The target is a Uma2 family endonuclease from Eubacteriales, possibly a single domain of it.

Target sequence: MSTAVDYKHYREEIIDGKVYYMSPSANPIHGRIIGNVYYVFKSYLKGKTCQVFTDTIDVYLDDKKEDRVIPDVSVLCNKDCFTNRGYEGVPSLVVEVLSPTSVSRDRKIKFNLYEKYGVKEYWIIDPVNKVLEQYVLIDGKYSLEGIFVKLEEYDKERINENEISEFKSSFKTSIFDELVVAVDDIFE

Starting nanobody, numbered sequentially rather than by an antibody scheme: DVQLVESGGGVVQPGGSLRLSCVASGYSVEDMYMGWYRQAPGKEREKVAHISSYGVTNYADSAKGRFTISRDESKNTVYLQMNSLRPEDTAAYYCRAIAILRSFIYWGQGTLVTVSS

Predicted structure:
């Protein structure tokens, strides 16, 4: 960036009526993973009713505007919820990619928020460790459905060969029966 | 750097219980992906239990209903409570951690559990 950080380009999130400012990520891998996730869903959703967005859409989780978020990636399946200002409803799936500026408390707040509103599936992605945690809503609570790690060749040389067999290379979402997600495609 | 030290292994009769401890240093357990793995002689290392940074647990089918993973942030320790132990639970048990937004997998040296028939 050729200039100092310009807060007029920050996007706002509102959680329990409190305003949070979304700082830009300096890590290009963060943006690349968002793009990879978007591409996976966009490719699958061609010709289908659900739509996928990156951080360019506001999601209003409640009628009283106390909870408004900008997920890194969201899968939005109710056409009646789109308005001139964003999406007024609960996403079917949300993806958040961690950044060094994320405060541990803020991560826990978002986890609880998505659970509270009933987002059916929530992915938390660590771009540095190449870890994806897949949370699926079961009876109003998130269950950790899967943990997926892309091992680099260097890491494979440093761990036991039998440990590698513990790492699945693909998985399915809870919301699309026919979509198989390759872990390598997320972390490419 | 992160170090993990397991303890609590030993010899126990079938139906018995053991509690394994994994004391972490160099990083907070609240900021790590932590789990217990085991390896029986001649077998592949397998997941037993995982606890996410959000405190959400996940268990291998072989452990469900018998084993409980938990953590104590004040002691920077993760536990595996193992109940109703069976001879097939005999293995070396290893604690694994991945520090969030750090680029390494850490393993403890292991603690041996023997369930003698």
């Amino acid at each position: 960036m050729s200039t100092a950080v310009d807060y007029k380009h920050y996007r706002e999130e509102i959680i329990d009526g409190k305003v949070y400012y979304m700082s830009p990520s300096a890590n290009p891998i963060h943006g690349r993973i968002i793009g990879n996730v978007y591409y996976v869903f966009k490719s699958y959703l061609k010709g289908k009713t659900c739509q996928v967005f990156t951080d360019t859409i506001d999601v209003y989780l409640d009628d009283k505007k106390e909870d408004r978020v900008i997920p890194d990636v969201s899968v939005l399946c109710n056409k009646d919820c789109f308005t001139n200002r964003g999406y007024e409803g609960v996403p079917s799936l949300v993806v958040e990619v961690l950044s060094p500026t994320s405060v541990s408390r803020d991560r826990k707040i978002k986890f609880n928020l998505y659970e509270k509103y009933g987002v059916k599936e929530y992915w938390i992605i660590d771009p540095v460790n190449k870890v994806l945690e897949q949370y699926v809503l079961i009876d109003g609570k998130y269950s950790l459905e899967g943990i997926f790690v892309k091992l680099e060749e260097y890491d494979k040389e440093r761990i036991n060969e039998n440990e590698i067999s513990e790492f699945k290379s693909s998985f399915k979402t809870s919301i699309f029966d026919e979509l198989v997600v390759a872990v390598d495609d997320i972390f490419e | 750097d992160v170090q993990l030290v397991e303890s609590g292994g030993g010899v126990v009769q079938p139906g018995g219980s053991l509690r394994l401890s994994c004391v972490a240093s160099g990083y907070s357990v609240e900021d790590m992906y932590m789990g217990w793995y085991r390896q029986a002689p001649g077998k592949e290392r397998e997941k037993v239990a995982h606890i996410s940074s959000y405190g959400v647990t996940n268990y291998a089918d072989s452990a469900k209903g018998r084993f409980t993973i938990s953590r104590d942030e004040s002691k920077n320790t993760v536990y595996l409570q193992m109940n109703s132990l069976r001879p097939e639970d005999t293995a070396a048990y290893y604690c694994r951690a991945i520090a969030i937004l750090r680029s390494f997998i850490y393993w403890g040296q292991g603690t041996l559990v023997t369930v003698s028939s």

All structures and binding effects described here were inferred by computation, not observed in experiments.

With H50L, S52Y and I98Y introduced into the binder, predicted binding weakened sharply. In the starting design, our first incumbent, H50 rested against target I147, S52 hydrogen-bonded to target Y135, and I98 lay against target N129. The edited nanobody could not be placed reliably, and no single edit could be blamed.

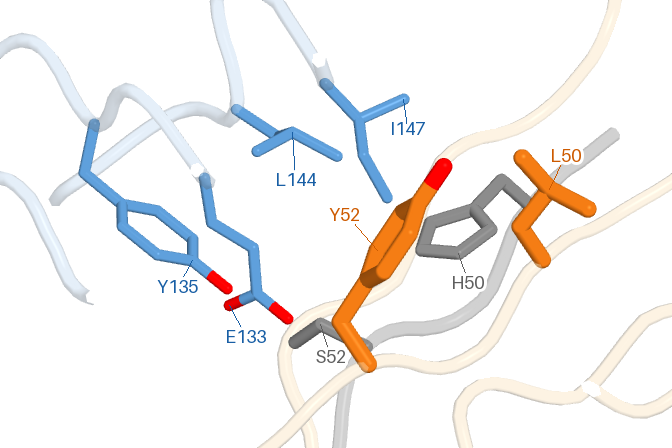
Binder edits S52Y and H50L near target E133, Y135, L144 and I147, with old side chains gray, new ones orange and target residues blue. Dashes in these pictures mark polar contacts in a single prediction; the text goes by what most predictions agree on, which may be fewer bonds.

For S52K, S103Y and F104Y, the model expected binding to fall steeply. Lysine replaced the serine bonded to target Y135, while the CDR3 edits changed residues that had only grazed the target around N129. No dependable complex emerged to show what had gone amiss.

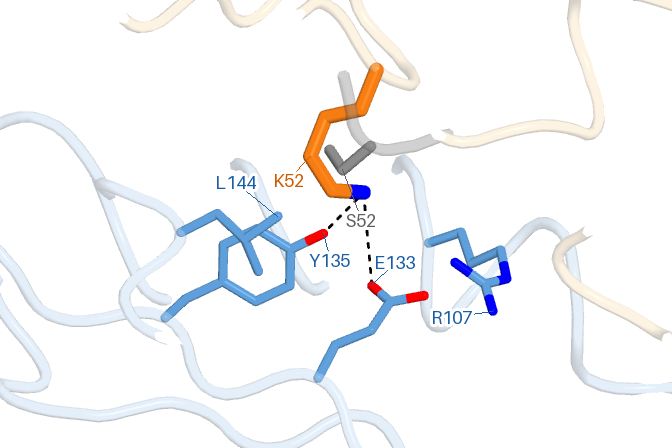
Binder edit S52K beside target R107, E133, Y135 and L144.

The S103K variant was predicted to bind more weakly than the incumbent. Serine had just brushed target V128 and N129, and the lysine design had no trustworthy pose, so the contacts left the drop unexplained.

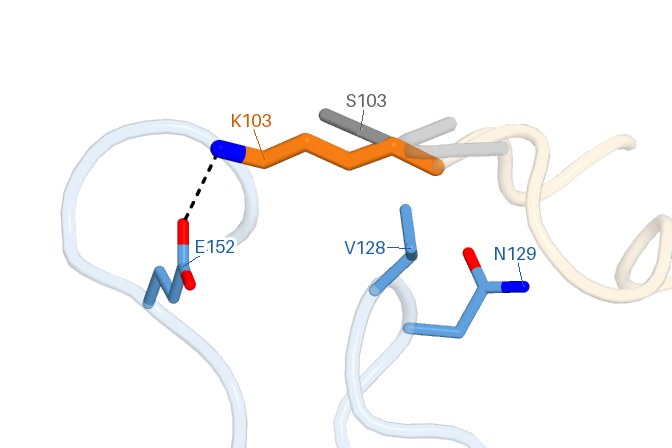
Binder edit S103K with target V128, N129 and E152.

When T57W, I98N and L101F were introduced, the computed verdict was severe impairment. T57 had skimmed target L144, and I98 had leaned on target N129. L101 had nestled among target L98, P127 and V128, its backbone bonded to target D126. Either new aromatic ring might have crowded the interface, but the pose was too uncertain to tell.

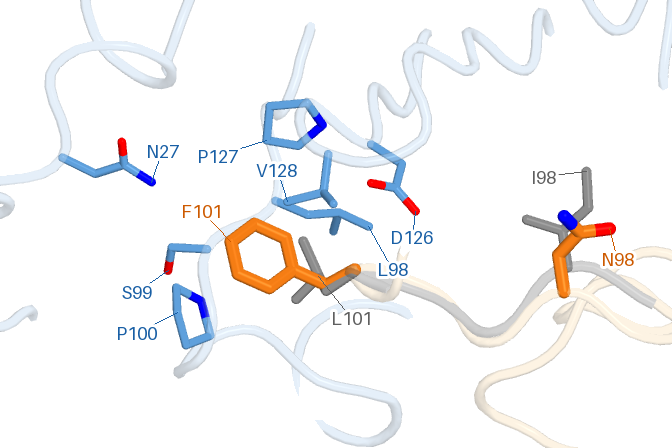
Binder edits L101F and I98N near target L98, P100, D126, P127 and V128.

For Y54G, predicted affinity was far lower than the incumbent's. This CDR2 tyrosine had lain against target R107, K108, F111 and I124, and without it the model found no convincing placement. Glycine offers no side chain and loosens the backbone, so it probably left that patch uncovered.

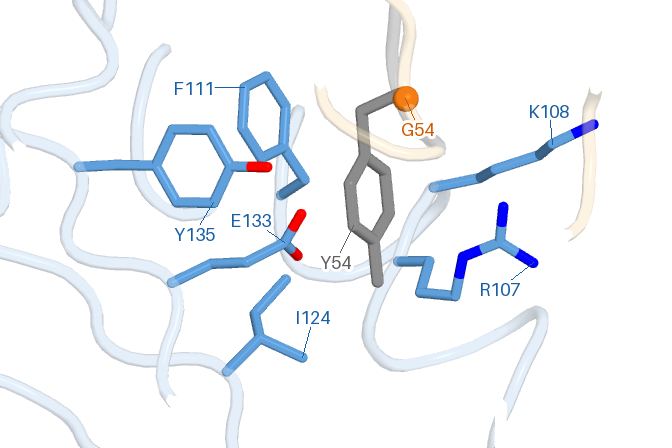
Binder edit Y54G facing target R107, K108, F111 and I124.

The modelled effect of Y54M on binding was an improvement. Methionine kept the tyrosine's partners and also reached target Y135. Nearby, binder S52 settled against target L144, and S53 bonded to target E133 through both backbone and side chain, although framework K47 and W107 lost their contacts with target E166 and E163. A flexible, nonpolar side chain may have let CDR2 sit more snugly than the rigid ring had. Y54M became the incumbent.

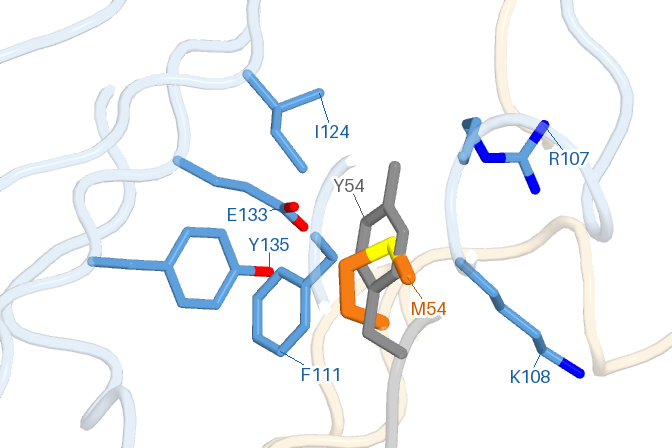
Binder edit Y54M among target R107, K108, F111, I124 and Y135.

Adding S52L, N58L and I105L to that incumbent greatly weakened predicted binding. S52 had hydrogen-bonded to target Y135, N58 to the backbone of target L144, and the I105 backbone to target R158. Leucine side chains cannot replace the first two bonds, a plausible cost, though no reliable structure was available to check.

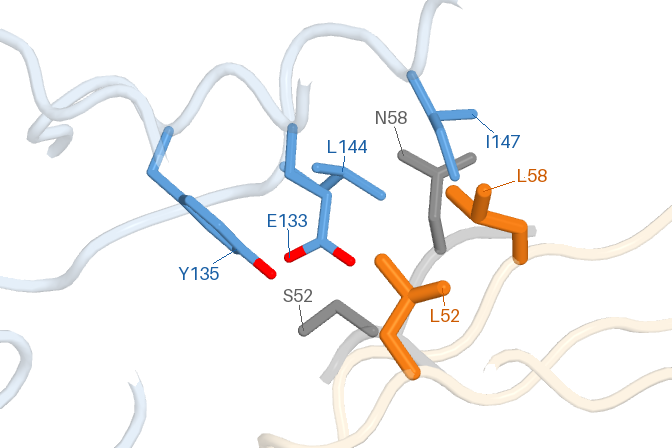
Binder edits S52L and N58L near target E133, Y135, L144 and I147.

For Y33F, S53L and L101S, the model expected binding to fall. Lacking its hydroxyl, CDR1 residue 33 lost its bond to target D126 and lay against target I147 instead. L53 kept only the backbone bond to target E133, and S101 merely skimmed the loops that leucine had gripped. Each loss could have contributed.

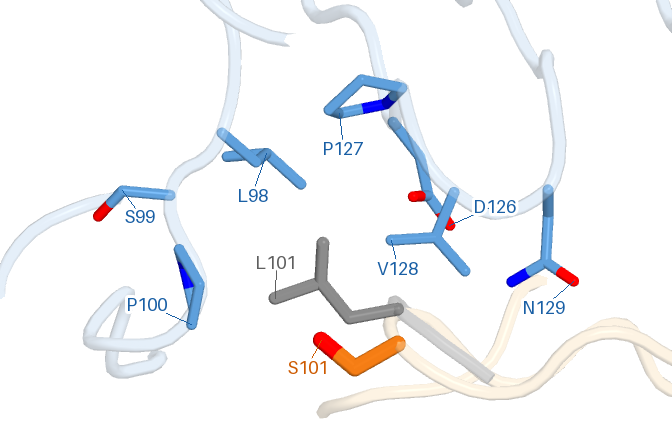
Binder edit L101S near target L98, P100, D126, P127 and V128.

The S52Y variant was expected to bind less well than the incumbent. The ring spread across target E133, L144 and I147 but gave up serine's bond to target Y135. Binder S53 gained bonds to target R107 and Y135 while losing its backbone bond to E133, and M54 slipped off target I124. The rearrangement apparently cost more than it returned.

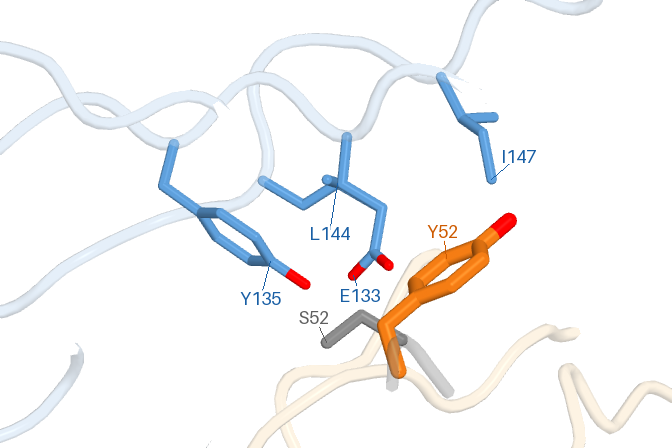
Binder edit S52Y against target E133, Y135, L144 and I147.

With E30K, S53N and F104Y, the predicted verdict was a large impairment. Reversing the charge at CDR1 position 30 broke a salt bridge to target K108, leaving lysine against target S104. N53 lost serine's hydrogen bonds to target E133. Y104 found target R158, seemingly too little to compensate.

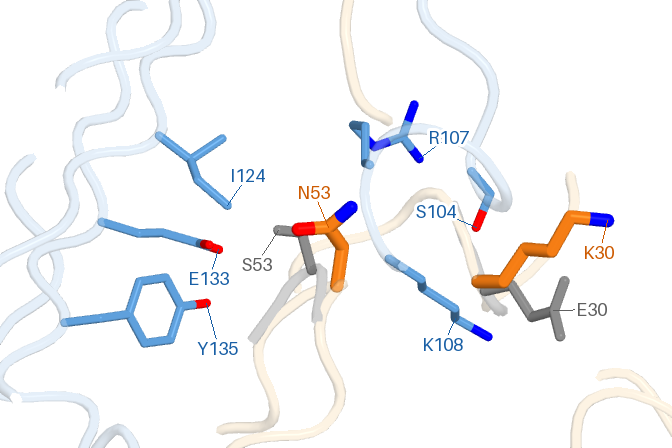
Binder edits S53N and E30K near target S104, R107, K108 and E133.

For S52N, computed affinity was much lower than the incumbent's. Asparagine still bonded to target Y135 and added a bond to target E133, but it left target L144, and neighboring binder S53 lost its own bonds to E133. The new hydrogen bond seemed to have displaced a better arrangement.

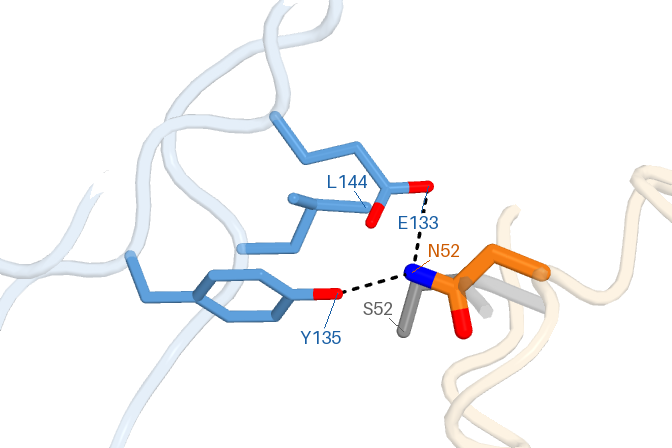
Binder edit S52N with target E133, Y135 and L144.

The predicted effect of L101V was a reduction in binding. Valine lost leucine's contacts with target L98 and P127, and its backbone bonded to target N129 instead of D126. Binder R102 lost its own bond to N129. The shorter, branched side chain probably could not reach far enough to hold CDR3 in place.

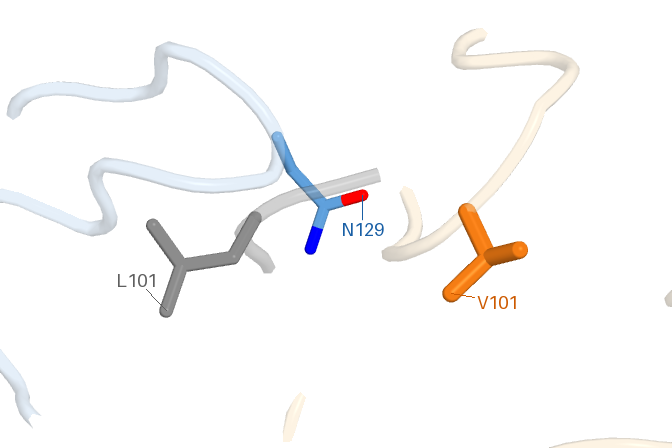
Binder edit L101V near target N129, with the old binder laid onto the new pose.

When E30Q was introduced, modelled binding stayed about the same. The salt bridge to target K108 gave way to a backbone hydrogen bond with target R107, suggesting that the charge pair was dispensable. The edit was not kept.

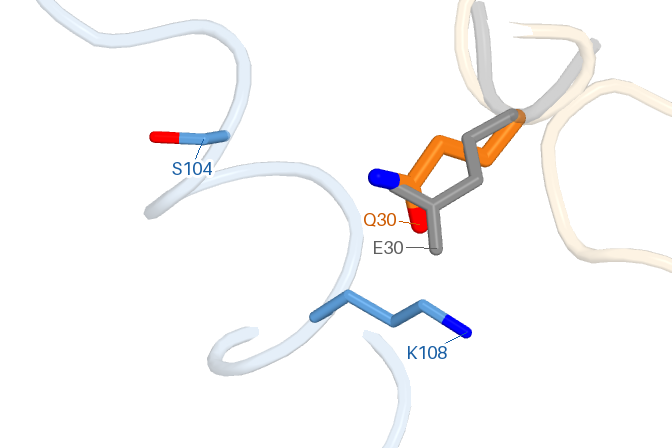
Binder edit E30Q near target S104 and K108.

For E30D, D31G and F104D, the model expected a steep fall in binding. These edits shortened the acid facing target K108, removed the one paired with target R107, and put a charge where phenylalanine had grazed target N129. With no credible pose, their effects could not be separated.

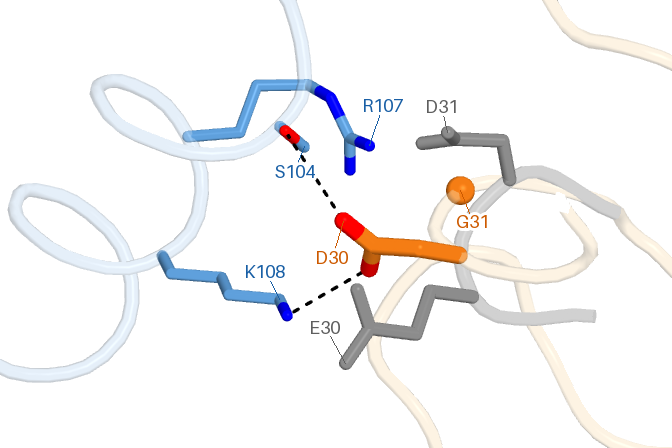
Binder edits E30D and D31G near target S104, R107 and K108.

The Y33T, H50R and S53T variant was predicted to bind more weakly than the incumbent. T53 preserved serine's bonds to target E133, and R50 rested on target I147 as histidine had. T33 touched E133 and I147 but lost tyrosine's hold on target D126 and V131, while binder L101 left target P127. That made Y33T the likeliest culprit, though it was not tested alone.

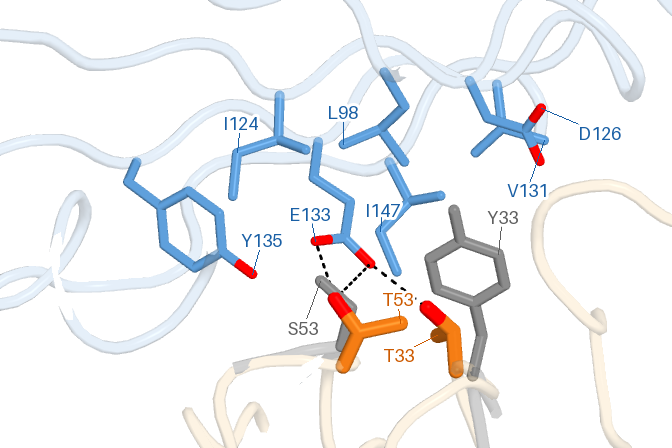
Binder edits Y33T and S53T near target D126, V131, E133 and I147.

With S53W, I100L and S103M, the computed verdict was heavy impairment. S53 had been bonded to target E133, whereas I100 and S103 had made only glancing contacts, including with target N129. Tryptophan may have been too bulky for the serine's place, but the complex could not be modelled with confidence.

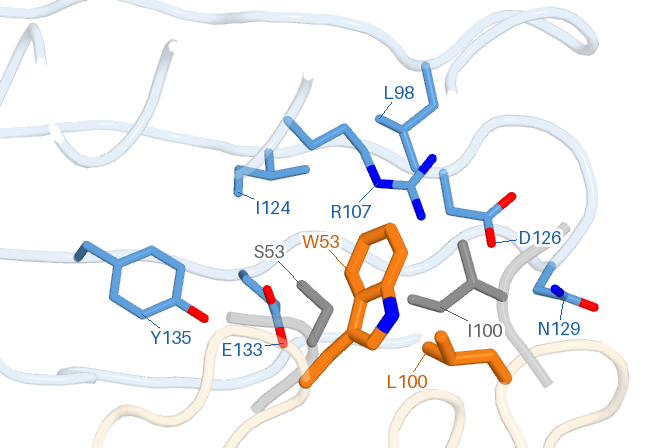
Binder edits S53W and I100L near target L98, R107, D126 and E133.

For S103G, predicted affinity was similar to the incumbent's. Where serine had hardly touched the target, glycine formed a backbone bond to target N129, while binder R102 lost its equivalent bond. It looked like an even trade, and Y54M remained the incumbent.

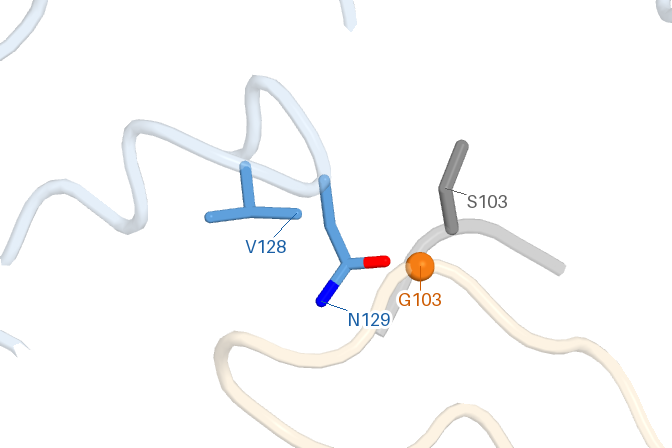
Binder edit S103G beside target V128 and N129.

The modelled effect of S52Y, M54E and S103K together was an improvement. Y52 again traded the bond to target Y135 for contact with E133, L144 and I147. E54 stayed against target K108 and F111, left R107, I124 and Y135, and hydrogen-bonded to target N112, while K103 now rested on target V128. Binder S53 gained a bond to target R107 as D31 lost its salt bridge there.

S52Y and S103K had each lowered predicted binding when tried singly in earlier backgrounds. Glutamate, well suited to the positively charged target helix, may have let CDR2 accommodate the tyrosine, but M54E was never isolated. This design became the incumbent.

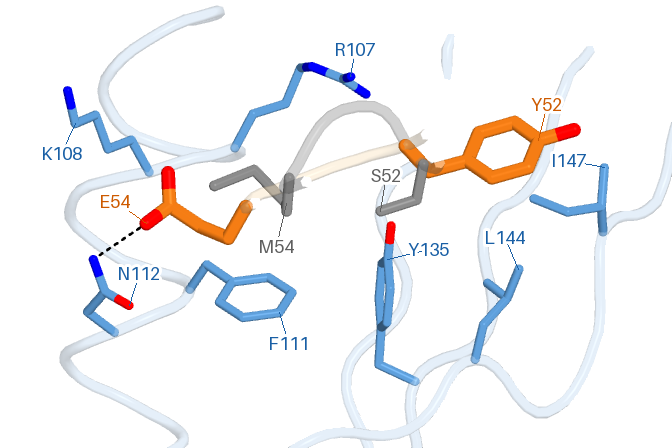
Binder edits M54E and S52Y near target K108, F111, N112, L144 and I147.

That design was the best overall, carrying S52Y, Y54E and S103K relative to the start. Its predicted binding was far better than the starting nanobody's, with moderate confidence in the interface.

Final sequence: DVQLVESGGGVVQPGGSLRLSCVASGYSVEDMYMGWYRQAPGKEREKVAHIYSEGVTNYADSAKGRFTISRDESKNTVYLQMNSLRPEDTAAYYCRAIAILRKFIYWGQGTLVTVSS

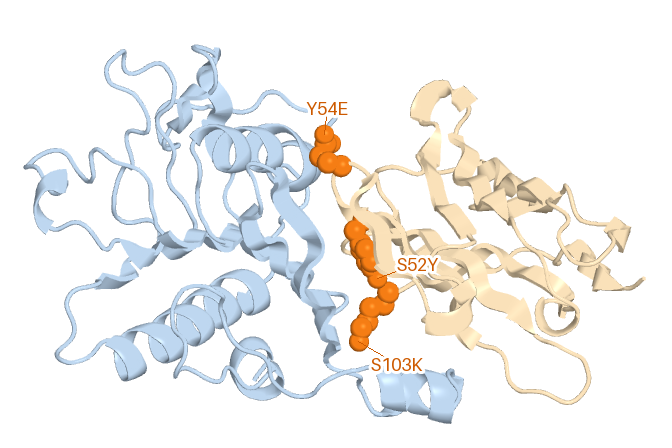
The whole final complex, with the target pale blue, the binder pale orange and side chains that differ from the start as orange spheres.

For this target, the predictions favored an interface carried by CDR2, supported by CDR1 and CDR3. Binder position 54 needed a side chain long enough to lie against target K108 and F111: methionine, or glutamate alongside Y52 and K103. Position 53 did best as a small hydroxyl residue bonding to target E133, and the unedited V56 covered target F111, Y135 and L144. Position 52 favored serine, with tyrosine paying off only in that same combination. Y33 and L101 appeared worth keeping, the tyrosine for its bond to target D126 and the leucine for its reach to target L98 and P127, while CDR3 backbone bonds held D126 and N129.

The predictions tolerated glutamine at binder position 30 and glycine at 103. They argued against glycine at 54, asparagine at 52, shortening L101 and, less directly, enlarging S53 beyond threonine or replacing Y33. They also suggested that an edit disfavored alone can deserve another try once its neighbors have changed.